Client: The target is a SAM-dependent methyltransferase from Paenibacillus: MVDHLKHQGPYYCPYCNNTIVRFRPWPDIYDFPKCQYEMWNKQTAMCPVCSSFDRERLYKFYIERETDLLARPQKLLHIAPEKNLRNWLKGYPNISYICGDLMPQDSEMERVDLTAMPYADETFDAVICSHVLEHVTEDHKAMGEIYRVLKPNGWSILQVPIALNFEEILEDPAVTSPQARQEHFGQDDHVRIYNRKGFVGRLEAAGFHVVLFNLAEKYGVEEANLYGLSEKDTLYIGTKQTVPAP

The starting binder is: MPDSLEELRDMSVEQLADIINIYKRNPGVLKKLFEVLSRDQLEKLYEVFKKKGSPRSEFIAKPIEEALK

Here is the predicted structure of the unmutated complex.
């Protein structure tokens, strides 16, 4: 086999390790122009070979470069797991990997209600919970549960769609029908739209110390663009700090 | 704007199932997706998700079945 995959295009998929001409765009099915989403890689959404999604590529980069998850015995909870991220993490024998969803996709997945998780306090070194909290009416309860099950010094990827142009979280308990939610929140099963300040504030109220990771800022925009990511792409990390001894 | 909807029509059943999995909690998005797919694609997708029988796959199979009516 010749090296025709090297330098053939401007992009690289870290899951299938292919150099590619382009990522596939988002399906332009719903348009919500009132929201300026922070992470919105419309033209570079999915790998054409393995279907890895932009956020999965960002999470893999973060895990590899910014954490010790792959190098030490770790217990990880992955909620509503992305396919490529799940398969990749399961390949590490040092990781005790548990995944769950309120509606499991297969027999290996546990049934997990984020507002009442069936795990003891301080069980996990890390939690990944991506694009779930915007569906959860009682998001404070879910955030509290994620915090509760994390070990001291544990961390979590806590990602949601973020509207950069909103001054506060858009939320209305009277909006309950799918049609009304489509009109108010842009999708018929979302119960809110987060802004950055509001999302970080709710995580802090649950006890997290929040770290914002921006790949382009730390590693350069050319590195981000290689994976089909953008300058604005920001990852939200919630950490459980130990209380200093008196 | 790039024509992302036309690109969907040329995808394999496996690639489409991967897209559906990304949108698995977004029934409105899935409904719109199923409106733009060919009948042949929908029939193949229906068999994939119906055969799996999991709670999530049954949830996905139902709107495919409605789109085939």

Consultant: All structures and effects discussed here come from computation, not experiment.

Client: Consider Y23L+L33M+R56E. Binder Tyr23 rests on target Trp26, Leu33 on target Ile29, and Arg56 pairs with target Asp101 while touching Met103, Pro104 and Gln105. Does this raise, lower or preserve binding?

Consultant: It lowers predicted binding. Leu23 moves to target Tyr30, Met33 only grazes Ile29, and Glu56 keeps just Gln105. Replacing a positive charge with a negative one near Asp101 probably hurts, though all three swaps could contribute.

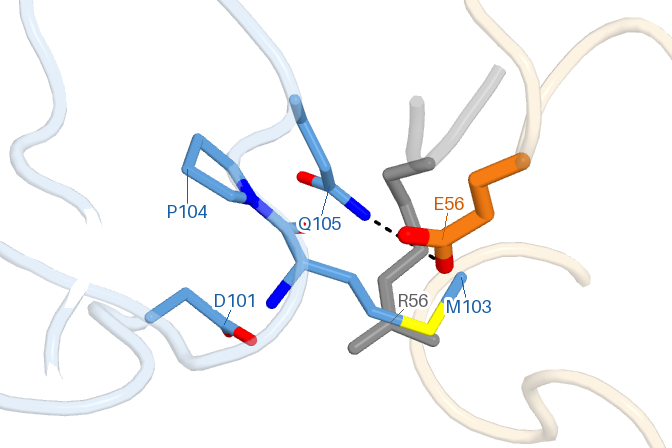
R56E beside target Asp101, Met103, Pro104 and Gln105, with the old side chain gray, the new one orange and target residues blue. Each close-up shows one of several predicted models, with close polar atoms joined by dashes; the discussion ignores those that don't recur across predictions.

Client: In the binder's first helix, Ser4 touches target Pro27 and hydrogen-bonds to Asp28's backbone. In the second, Ile22 meets target Phe53. Should S4G+I22V be considered a gain-of-binding variant?

Consultant: No, predicted binding is about neutral. Gly4 loses the hydrogen bond, while Val22 touches both Trp26 and Phe53 of the target. These smaller residues seem tolerated together, but neither is kept.

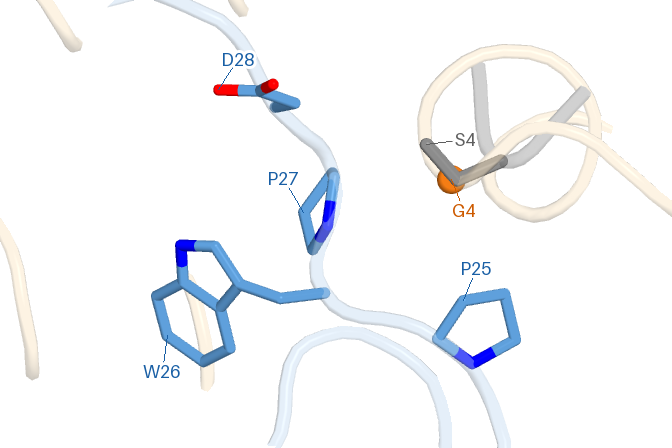
S4G near target Pro25, Trp26, Pro27 and Asp28.

Client: Binder Leu8, Ile19 and Leu33 lie against target Pro27, Met46 and Ile29, respectively. If L8M+I19M+L33F were made, would binding suffer?

Consultant: Yes, it is predicted to suffer. Met8 and Phe33 keep those partners, and Met19 adds target Pro27 and Phe53. However, binder Asn21 and Lys24 lose their hydrogen bonds to target Gln105. The altered hydrophobic face may seat the binder less well.

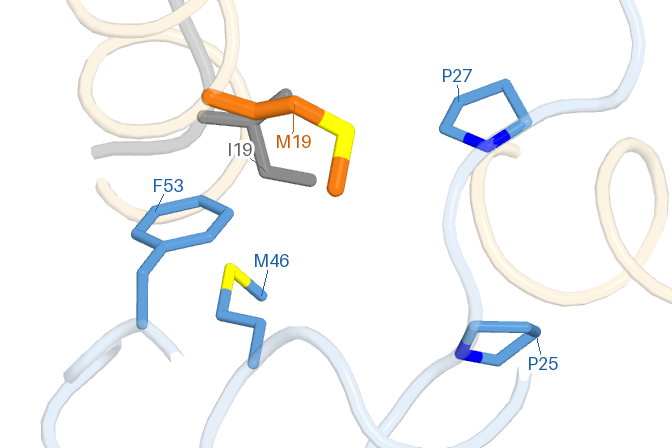
I19M among target Pro25, Pro27, Met46 and Phe53.

Client: Binder Tyr23 sits on target Trp26, and loop residue Asn26 hydrogen-bonds to target Gln187 and Asp189. Does Y23F+N26S bind more tightly than the parent?

Consultant: Yes, in the predictions, and it becomes the parent. Phe23 stays on Trp26, so that contact needs no hydroxyl. Ser26 bonds to Asp189 through both backbone and side chain, and binder Val29 now touches target Gln187. A short polar residue may suit this acidic loop, but either swap could be responsible.

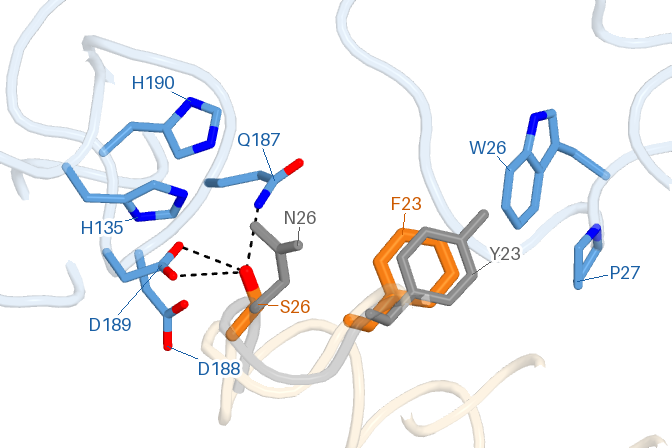
N26S and Y23F with target Trp26, Gln187, Asp188 and Asp189.

Client: Binder Asp18 hydrogen-bonds to target Ser51 and forms a salt bridge with Lys83. Gly28's backbone bonds to target Asp188, and Ser57 skims target Gln105. Would you expect D18V+G28E+S57M to help engagement?

Consultant: No, it should hinder it severely. Val18 touches target Ser51 and Phe53 but cannot make either polar interaction. Glu28 keeps the backbone bond while bringing a negative charge near Asp188, and Met57 leans on Gln105. The lost salt bridge and the neighboring acids are both plausible causes.

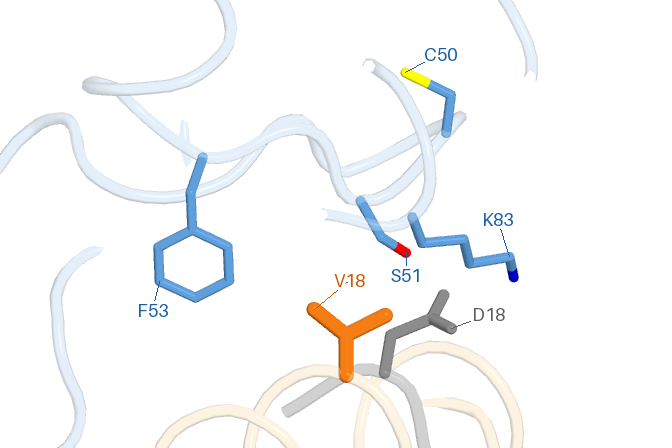
D18V beside target Cys50, Ser51, Phe53 and Lys83.

Client: Consider D18L+F23V, replacing the binder's partners for target Ser51 and Lys83 and for Trp26. Does it raise, lower or preserve binding?

Consultant: It lowers predicted binding sharply. No reliable bound arrangement emerges, so I cannot describe new contacts. Removing a charge pair and an aromatic ring together may leave too little to position the second helix.

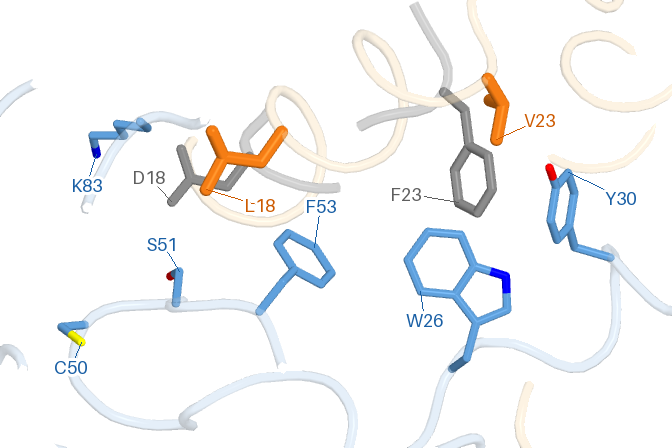
D18L and F23V with target Trp26, Tyr30, Ser51 and Lys83.

Client: Binder Asp3 has no stable target contact, and Val29, in the third helix, touches target Gln187. Should D3E+V29A be considered a gain-of-binding variant?

Consultant: Yes, it gains predicted binding and is the new parent. Glu3 also has no stable partner, whereas Ala29 nestles against target Tyr30 and bonds to it through the backbone. Binder Phe23 also reaches target Ile29. The smaller side chain at 29 may allow a closer approach, although its effect is not isolated.

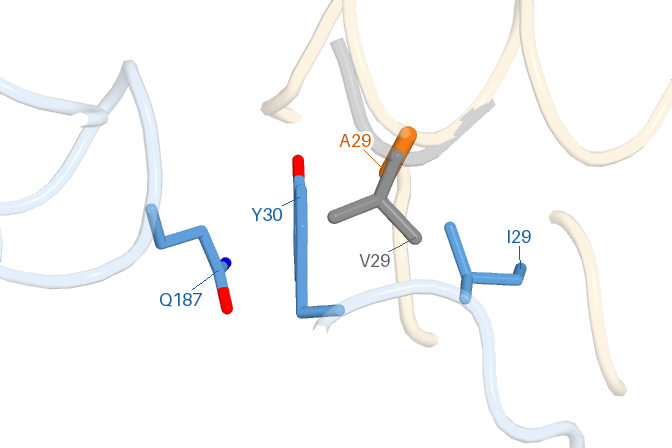
V29A near target Ile29, Tyr30 and Gln187.

Client: Binder Glu7 forms salt bridges with target Arg22 and Arg24, Ile22 touches target Trp26 and Phe53, and Ser54 brushes target Pro104 and Gln105. If E7D+I22V+S54A were made, would binding suffer?

Consultant: Yes, modelled binding suffers. Asp7 and Val22 keep the same partners, Ala54 has none, and binder Arg56 slips off target Met103. The contacts explain little, though the shorter acid might reach the arginines less comfortably.

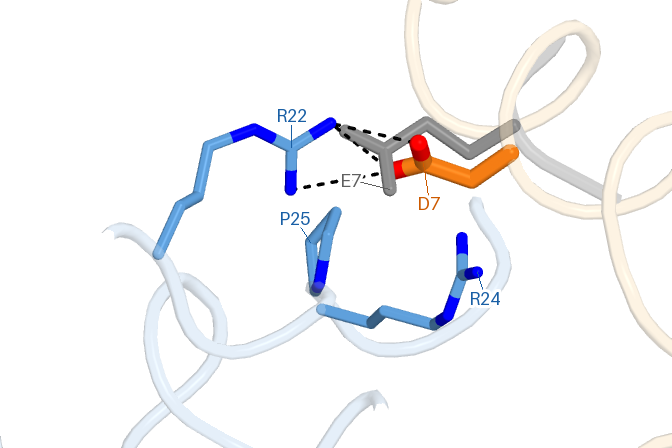
E7D with target Arg22, Arg24 and Pro25.

Client: Binder Gln15 touches target Met46 and bonds to Pro48's backbone. Arg25 pairs with target Asp101 and touches His135 and Asp189, while Ala29 sits on target Tyr30. Does Q15L+R25E+A29S bind more tightly than the parent?

Consultant: No, predicted binding is weaker. Leu15 shifts to target Arg24 and Ser51, without the hydrogen bond. Glu25 touches only target Met103, and Ser29 keeps its backbone bond but no longer nestles against Tyr30. Each swap gives something up, and an acid probably suits the surroundings of Asp101 poorly.

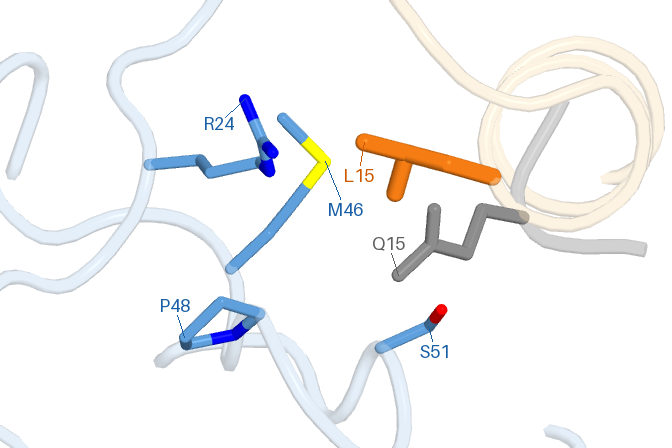
Q15L among target Arg24, Met46, Pro48 and Ser51.

Client: In the binder's first helix, Leu5 touches target Pro27 and Asp28, and Leu8 touches that same proline. Would you expect L5M+L8V to help engagement?

Consultant: No, it should hinder it. Met5 adds target Ile29 and Val8 stays on Pro27, but binder Lys24 and Arg25 both lose their salt bridges to target Asp101. Valine is shorter and less favorable in helices than leucine, so it might disturb how the binder sits.

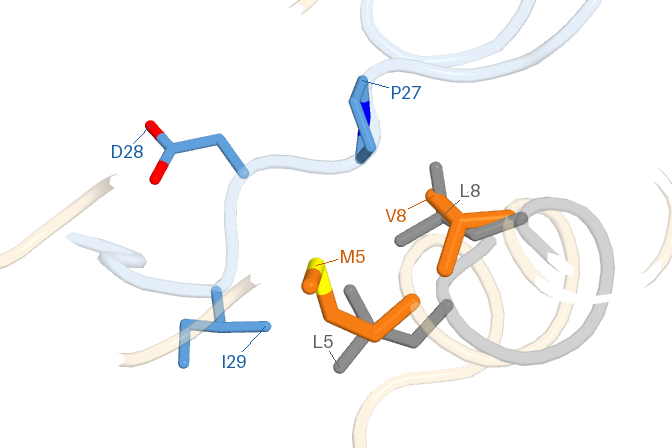
L5M and L8V against target Pro27, Asp28 and Ile29.

Client: Consider L5M+I19L+K24R. Binder Leu5 again starts on target Pro27 and Asp28, Ile19 touches target Met46, and Lys24 engages target Asp101 and Gln105. Does it raise, lower or preserve binding?

Consultant: It raises predicted binding, and this variant becomes the parent. Met5 again reaches Ile29, Leu19 moves onto target Pro27 and Phe53, and Arg24 keeps the Asp101 salt bridge. Better coverage of the hydrophobic patch may explain the gain. Since Met5 appears in both variants, Val8 looks the likelier culprit in the previous one.

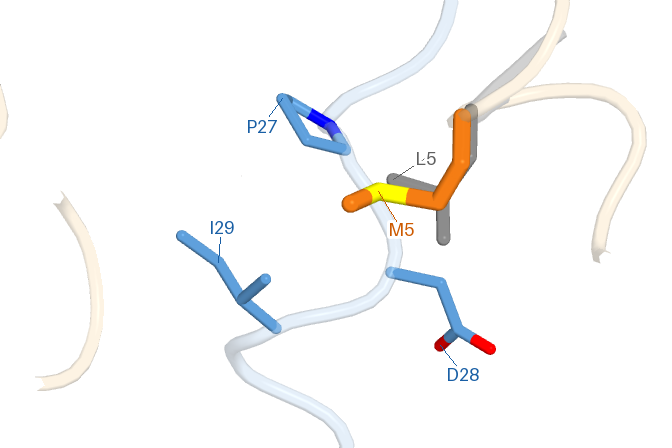
L5M beside target Pro27, Asp28 and Ile29.

Client: Binder Pro2 touches target Asp28, and Leu19 now spans target Pro27 and Phe53. Should P2K+L19A be considered a gain-of-binding variant?

Consultant: No, it loses predicted binding. Lys2 finds no lasting partner despite its charge. Ala19 touches target Trp26 and Phe53, but neither it nor binder Phe23 reaches Pro27. A methyl group probably underfills this spot.

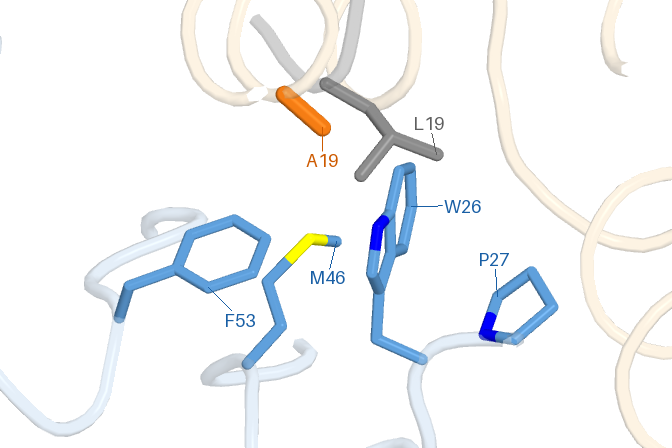
L19A among target Trp26, Pro27, Met46 and Phe53.

Client: Binder Pro2 touches target Asp28, Arg25 pairs with target Asp101, and Gly28's backbone bonds to target Asp188. If P2H+R25M+G28N were made, would binding suffer?

Consultant: No, it is predicted to hold steady, and the parent stays. His2 has no stable contact, Met25 turns to target Tyr30, and Asn28 rests against Asp188 without the backbone bond. Arg25's salt bridge seems dispensable, perhaps because binder Arg24 and Arg56 also serve Asp101.

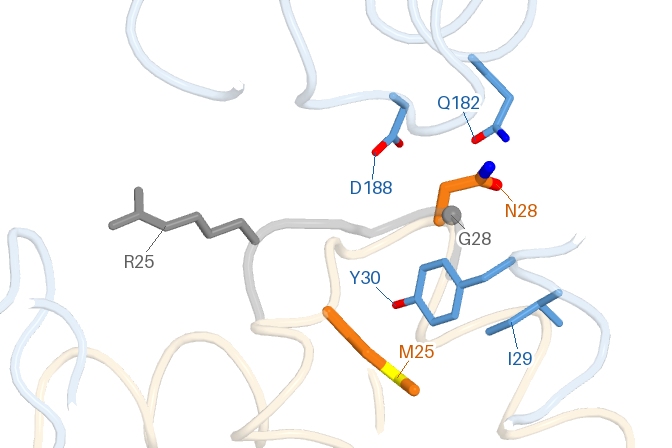
R25M and G28N near target Ile29, Tyr30, Gln182 and Asp188, with the old binder laid onto the new pose.

Client: Binder Phe23 now touches target Trp26, Pro27, Ile29 and Tyr30, while Arg25 meets target Asp101, His135 and Asp189. Does F23V+R25T bind more tightly than the parent?

Consultant: No, computed binding is essentially unchanged, so neither swap is kept. Val23 retains Trp26 and Tyr30, Thr25 hardly reaches Tyr30, and binder Ile22 adds target Arg55 and Glu82. The ring is apparently optional here, which points toward D18L in the earlier D18L+F23V loss, although the parents differ.

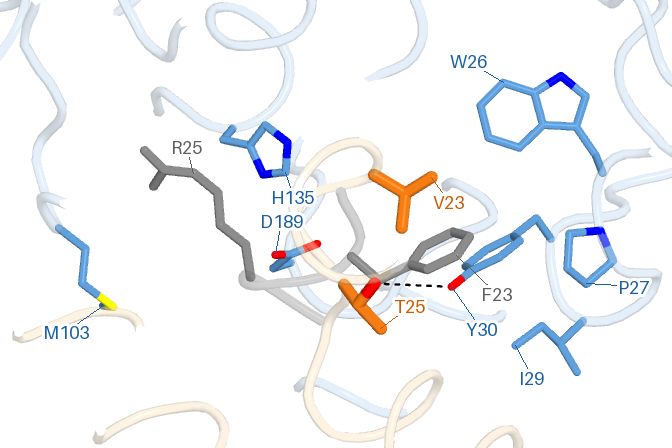
F23V and R25T with target Trp26, Tyr30, His135 and Asp189.

Client: Binder Met11, in a loop, lies against target Arg24 and Met46, and Ala29 now just grazes target Ile29. Would you expect M11A+A29F to help engagement?

Consultant: No, it should hinder it greatly. Ala11 leaves Met46 and scarcely reaches Arg24. Phe29 touches target Pro27, Ile29 and Tyr30, but binder Met5 loses target Asp28 and Ile29. The ring may crowd out its neighbor while the alanine leaves a gap.

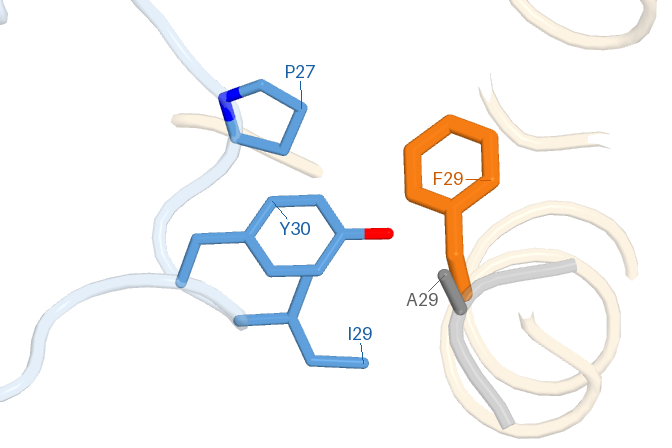
A29F against target Pro27, Ile29 and Tyr30.

Client: Consider D18W+R25A. Binder Asp18 still engages target Ser51 and Lys83, and Arg25 pairs with target Asp101. Does it raise, lower or preserve binding?

Consultant: It lowers predicted binding, and the binder shifts position. Trp18 lies against Ser51 and Lys83 without the polar bonds, and Ala25 has no steady partner. Since other variants tolerate losing Arg25, losing Asp18 is the likelier cause.

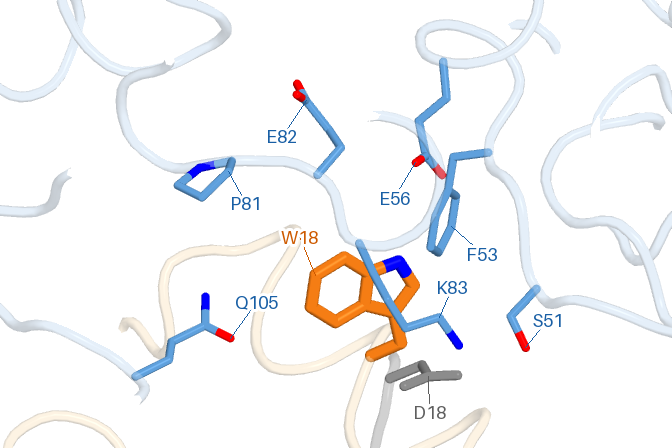
D18W near target Ser51, Phe53, Glu82 and Lys83.

Client: Binder Ser4 touches target Pro25 and Pro27 and bonds to Asp28's backbone. Leu8 now only skims Pro27, and Gly28 bonds to target Asp188. Should S4V+L8F+G28N be considered a gain-of-binding variant?

Consultant: No, it loses predicted binding. Val4 touches Pro27 and Asp28 without the hydrogen bond, and Phe8 presses on Pro27, while binder Met5 loses both. Asn28 keeps the Asp188 bond and adds one to target Gln182. As Asn28 was tolerated before, crowding along the first helix seems more likely at fault.

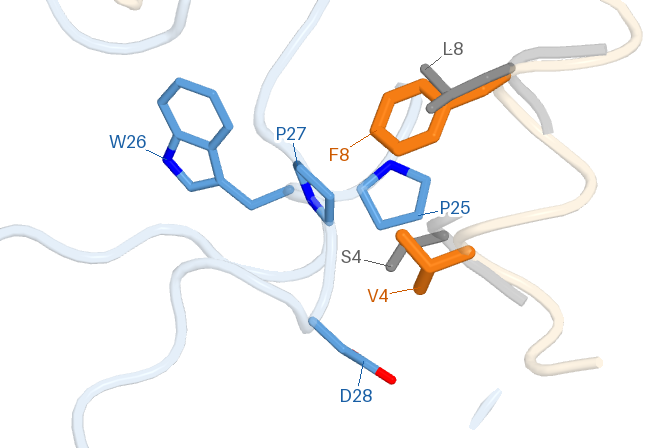
S4V and L8F beside target Pro25, Trp26, Pro27 and Asp28.

Client: Which design is best overall?

Consultant: The current parent, carrying D3E+L5M+I19L+Y23F+K24R+N26S+V29A. It is predicted to bind far better than the start, with a confidently modelled interface. Its sequence is: MPESMEELRDMSVEQLADLINIFRRSPGALKKLFEVLSRDQLEKLYEVFKKKGSPRSEFIAKPIEEALK

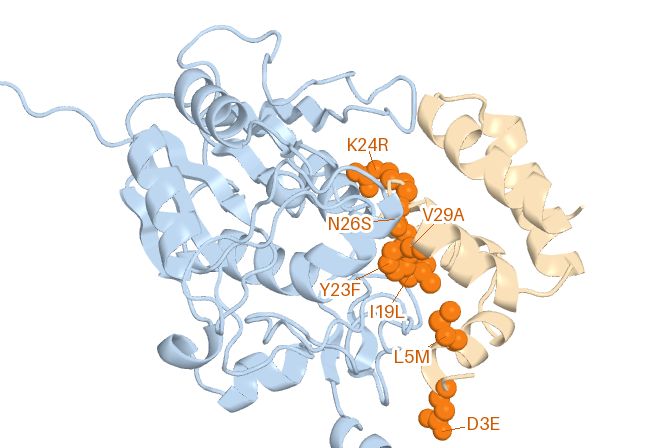
The final complex, with the target pale blue, the binder pale orange and side chains that differ from the start as orange spheres.

Client: What does this target want from a binder?

Consultant: The predictions favor well-fitted hydrophobic residues over target Trp26, Pro27, Ile29, Tyr30, Met46 and Phe53. Binder Met5, Met11, Leu19, Ile22, Phe23 and Leu33 supply them, with small Ala29 alongside. Valine can be tolerated at 22 or 23.

Around that patch, they favor complementary charges: binder Glu7 for target Arg22 and Arg24, Asp18 for target Lys83 and Ser51, and binder Arg24 and Arg56 for target Asp101. Binder Gln15 bonds to the target's backbone, while Ser26 and Gly28 bond to the loop around target Asp188. Binder Arg25 appears replaceable.

They argue against hydrophobic residues at binder position 18, acids at 25, 28 or 56, bulk at 29, alanine at 11 or 19, and replacing Leu8. Because every variant combines swaps, each of these preferences remains an inference.